The target was the NTP pyrophosphohydrolase MazG putative catalytic core domain-containing protein.

Target sequence: MNIEQHAFLKLGEECTEVAMLCSKIIQFGIDSEYEGKTNRARLIAELNDIMGCLLNLRVHTDFDFVEDREEVWKKFEKMEKFRKMSEELGFVAK

Starting minibinder sequence: SFREAVDQLREKFQSKLEQAYQEQLETGVPEQQAQMFKEAAEGLMGIIFSILEELAERDEAEEAS

All structures and binding effects described here were computed, and none was measured.

The first step combined the binder mutations F2L, A20H and R58K, and it ranked worse than the starting design. In the binder's first helix, F2 had rested against target M1 and Q5, while A20 had only grazed target M20, S23 and Q27. In its second helix, R58 had formed a salt bridge with target E4. The variant could not be placed reliably on the target, so its contacts were unknown and no single mutation could be blamed. The starting design remained the baseline, the design to beat.

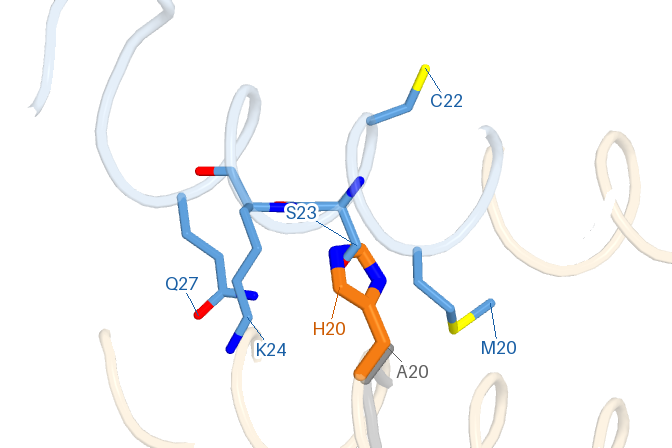
A20H is shown with the variant laid onto the earlier design's pose, the old side chain in gray, the new one in orange, and target M20, C22, S23, K24 and Q27 in blue. Only one of the repeated predictions is pictured each time, with dashes for its possible hydrogen bonds; only those that persist from model to model count as bonds in the text.

L52W, in the second helix, came out behind in the prediction. The leucine had sat against target F8 and L9, a hydrophobic patch on a helix. No dependable bound arrangement emerged with tryptophan, whose large, rigid ring may have been too bulky for the space.

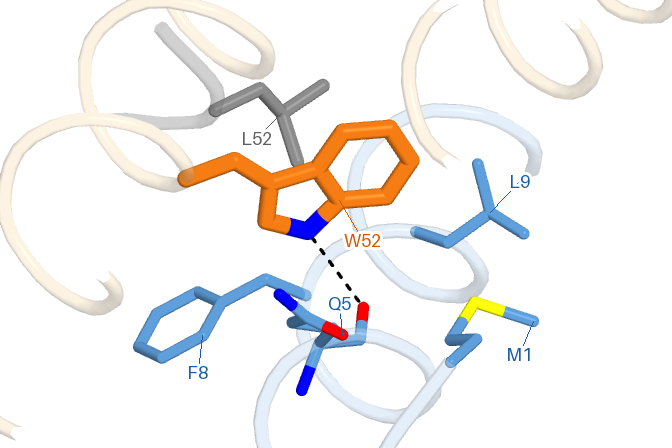
L52W is shown with target M1, Q5, F8 and L9.

With Q24M, M45K and G46A together, the modelled interaction got weaker. Binder Q24 had hydrogen-bonded to target S23 and leaned on target Q27, binder M45 had covered target G12 and C15, and binder G46 had made no consistent contact. The variant's position was uncertain. A charged lysine would plausibly be a poor match for the small, largely nonpolar residues under M45, but this step alone could not separate the three mutations.

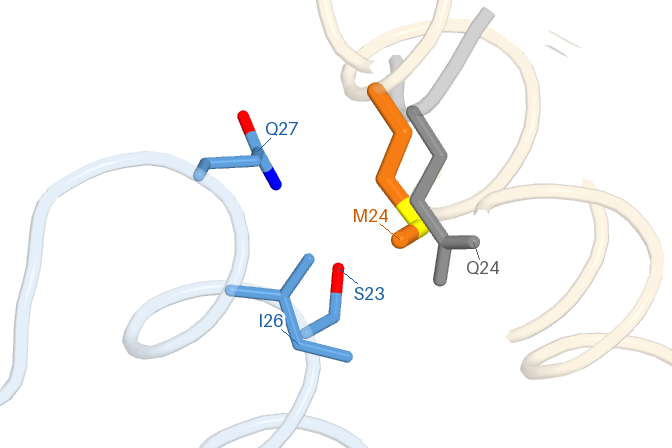
Q24M is shown with target S23, I26 and Q27.

L52V ranked worse than the baseline. Where leucine had reached target F8 and L9, valine gave no trustworthy model of the complex. It is shorter, branches next to the backbone and is less comfortable in a helix. Taken with the tryptophan result, this suggested that hydrophobicity alone was not enough here.

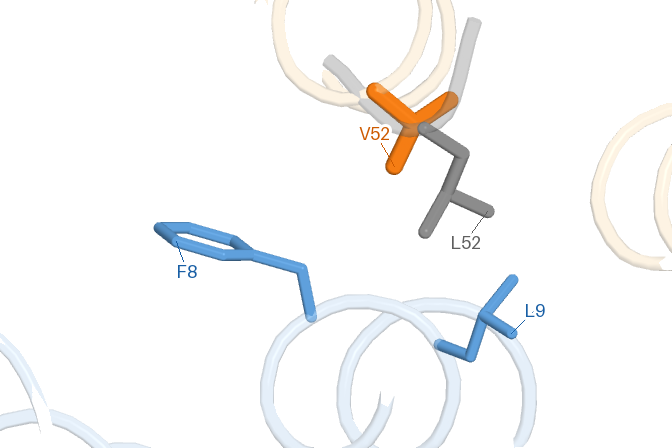
L52V is shown beside target F8 and L9.

L52M came out ahead in the prediction. Methionine kept the contacts with target F8 and L9, and its flexible, unbranched chain may have fitted that patch more easily. Elsewhere, binder A5 gained a contact with target L9, while binder V29 lost one with target Q27. The design carrying M52 became the baseline.

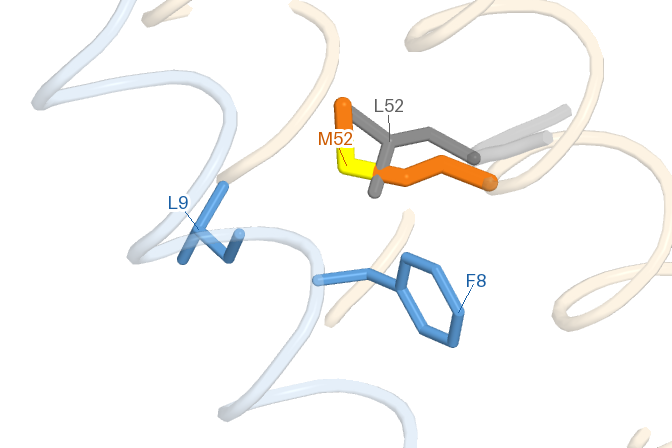
L52M is shown beside target F8 and L9.

The next step brought in F2Y, L9S and M52R, a set predicted to be strongly deleterious. All three sites had been hydrophobic contacts: binder F2 with target M1 and Q5, binder L9 with target L9, G12 and E13, and binder M52 with target F8 and L9. The variant had no reliable placement. Adding polarity and charge across this end of the interface probably disrupted its packing, though each mutation's share was unknown.

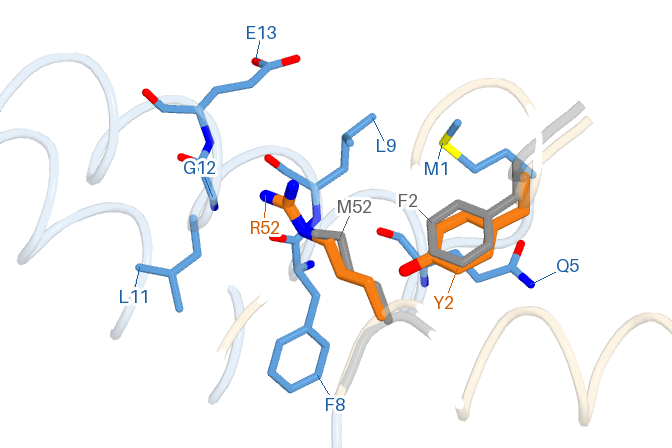
M52R and F2Y are shown with the variant laid onto the earlier design's pose, near target residues including M1, Q5, F8 and L9.

F2E on its own made the modelled interaction much weaker. The phenylalanine ring had lain against target M1 and Q5, and with glutamate the prediction no longer settled on a convincing complex. The likely cost was trading a broad nonpolar surface for a charged group that prefers water.

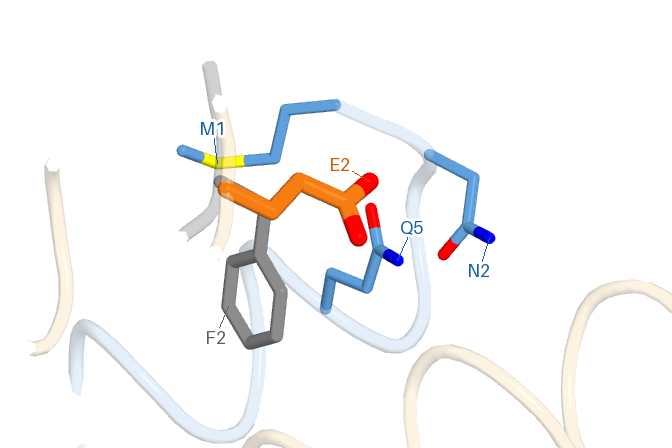
F2E is shown with the variant laid onto the earlier design's pose, near target M1, N2 and Q5.

E23R, A56M and D59N together ranked far worse. Binder E23 had formed a salt bridge with target K24, whereas binder A56 had no lasting contact and binder D59 only brushed target Q5. The new contacts could not be read with confidence. Placing a positive arginine opposite the lysine was the most obvious suspect, but that charge reversal was not tested alone.

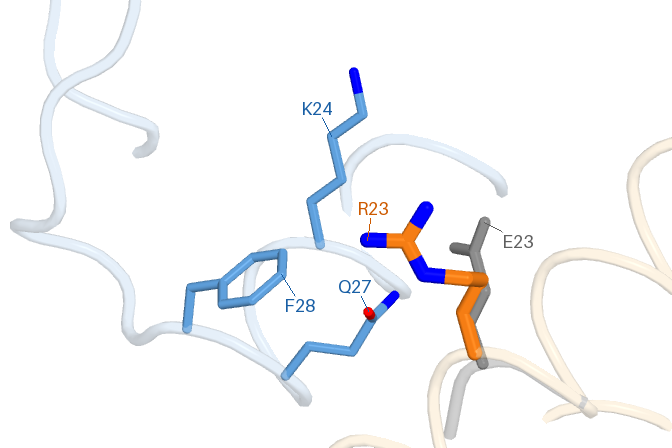
E23R is shown with target K24, Q27 and F28.

Q24T, in the first helix, came out far behind the baseline. Glutamine had been long enough to hydrogen-bond to target S23 while touching target Q27. The threonine variant could not be positioned with any certainty. Its short, branched side chain may have failed to span the gap, even though it too can form hydrogen bonds.

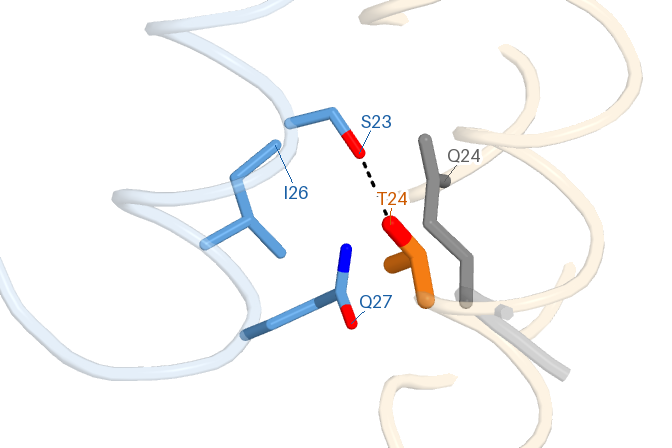
Q24T is shown with target S23, I26 and Q27.

Q24M, this time alone, was predicted to be beneficial. Methionine gave up the hydrogen bond to target S23, kept the contact with target Q27 and added one with target I26. Binder V29, in the loop between the helices, also regained its contact with target Q27. Nonpolar packing against the isoleucine apparently outweighed the lost polar bond. M24 joined M52 in the baseline, showing that a losing combination could hide a useful mutation.

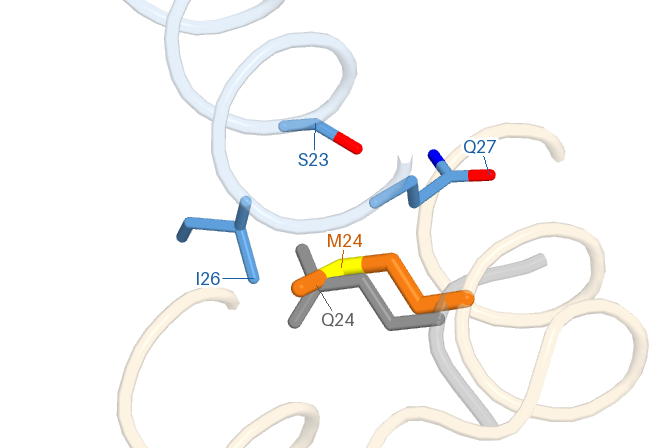
Q24M is shown beside target S23, I26 and Q27.

A56L was predicted to be neutral. Neither alanine nor leucine held a consistent contact with the target from this site late in the second helix, so the extra hydrophobic surface seemed to have nothing to engage. The baseline kept alanine.

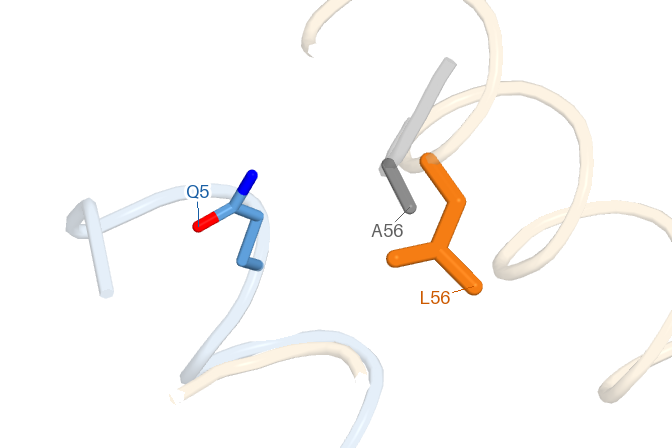
A56L is shown with target Q5.

With M24L, the modelled interaction got much weaker. Methionine had lain against target I26 and Q27, but leucine, though similarly hydrophobic, left the binder without a credible placement. Both leucine and threonine branch closer to the backbone and reach less far than glutamine or methionine. The four residues together suggested that this position needed a long, slender side chain.

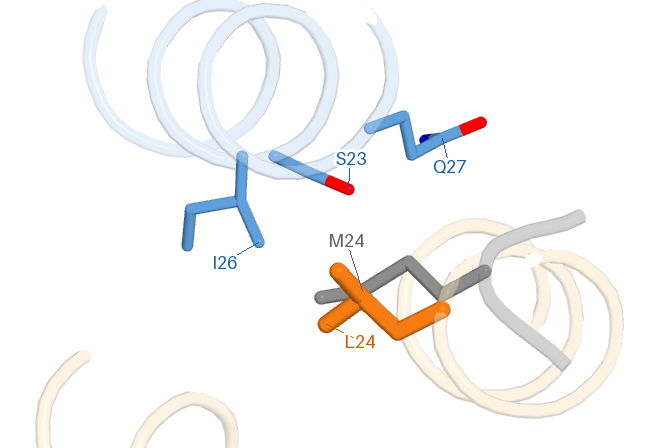
M24L is shown with target S23, I26 and Q27.

R58A was expected to hurt binding. Arginine had paired with target E4 from near the end of the second helix, and alanine made no stable contact in its place. Losing that salt bridge was the simplest explanation, and R58 stayed in the baseline.

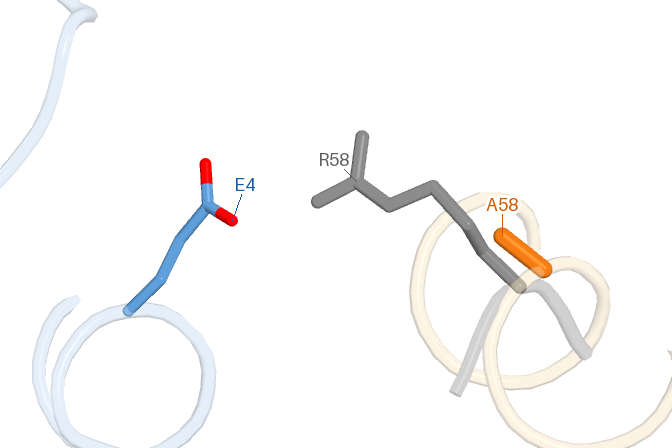
R58A is shown with target E4.

G46A ranked about the same as the baseline and was not kept. Neither residue engaged the target consistently, and alanine's greater preference for helices brought no evident benefit. With Q24M favorable alone and G46A neutral, M45K became the likeliest cause of their earlier joint loss, although the single mutations had been tested on later baselines.

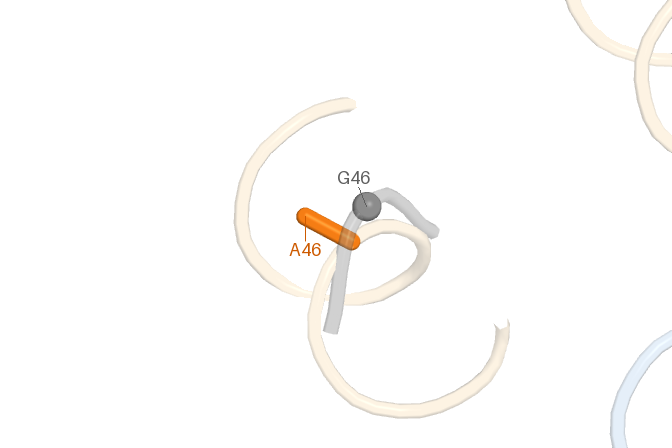
G46A is shown with no target residue close enough to be drawn.

I51F came out far behind in the prediction. Phenylalanine still touched target F8, as isoleucine had, but binder F37 lost its contact with target A19 and binder I48 lost its contact with target G12. The larger ring may have shifted the second helix and loosened its packing farther along. Keeping the local contact was thus no guarantee of keeping the wider fit.

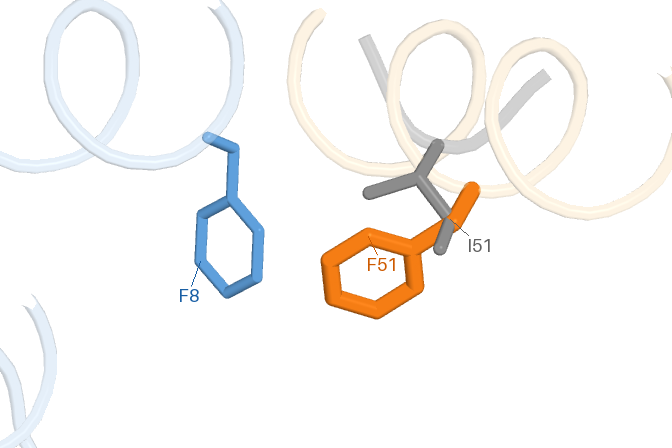
I51F is shown with target F8.

L9Q, K16L and A56V together ranked better, and all three entered the baseline. Binder Q9 formed a hydrogen bond to the backbone of target L9 and stayed against target G12, giving up leucine's packing with target L9 and E13. Binder L16 met target M20 as lysine had, perhaps offering it a more suitable nonpolar partner, while V56, like alanine, found no steady partner. Elsewhere, binder F2 gained a contact with target L9, binder I48 lost one with target G12, and binder L55 lost one with target Q5. The changes at positions 9 and 16 were plausible contributors, but neither was isolated.

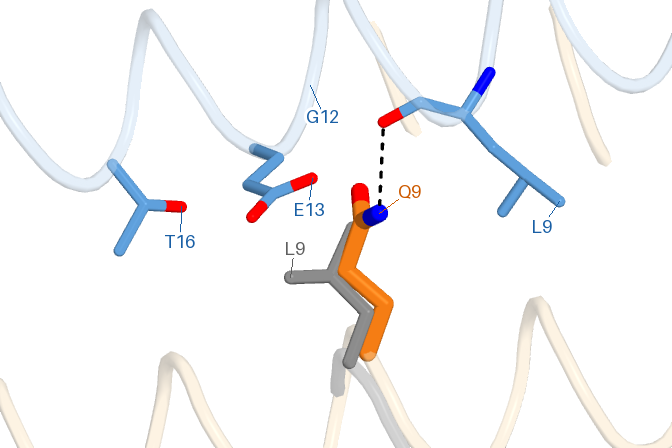
L9Q is shown with target L9, G12, E13 and T16.

The best design overall carried L9Q, K16L, Q24M, L52M and A56V. It ranked far better than the start, and its interface was predicted with confidence.

Final sequence: SFREAVDQQREKFQSLLEQAYQEMLETGVPEQQAQMFKEAAEGLMGIIFSIMEELVERDEAEEAS

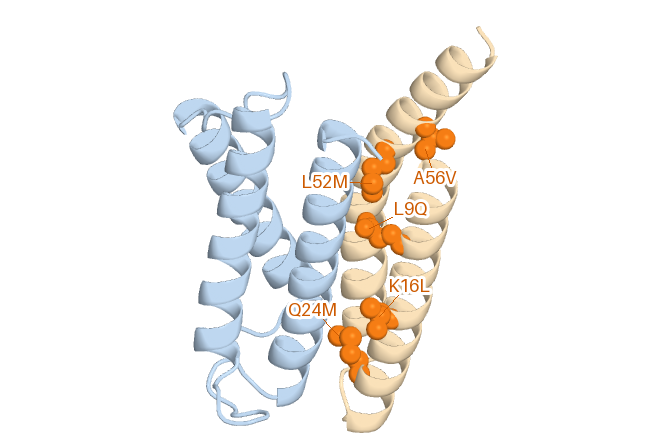
The whole final complex is shown with the target in pale blue, the binder in pale orange and the side chains that differ from the start as orange spheres.

Overall, the predictions favored a mostly hydrophobic binder face along the target's helical surface, with a salt bridge near each end. Around target F8 and L9, the interface was carried by binder F2, A5, I51, M52 and L55. Among the residues tried there, the preferred ones were phenylalanine at 2, the compact isoleucine at 51 and the flexible methionine at 52. In the middle, binder M45 and I48 covered target C15, binder F13 met target T16, and binder L16 and L17 met target M20. Binder Q9 added a hydrogen bond, though Q9 and L16 were supported only as part of a combination.

Toward target I26 and Q27, the predictions favored a long, unbranched methionine at binder position 24, alongside binder T27, V29 and F37, which were never varied. They also favored keeping arginine at 58 opposite target E4 and, less directly, an acidic residue at 23 opposite target K24. Single mutations at binder positions 46 and 56 made little difference. The choices to avoid were glutamate at 2, shorter branched residues at 24, a bulky ring at 51 or 52, valine at 52 and removal of the charge at 58. On the weaker evidence of combined mutations, the predictions also disfavored a positive charge at binder positions 23, 45 and 52.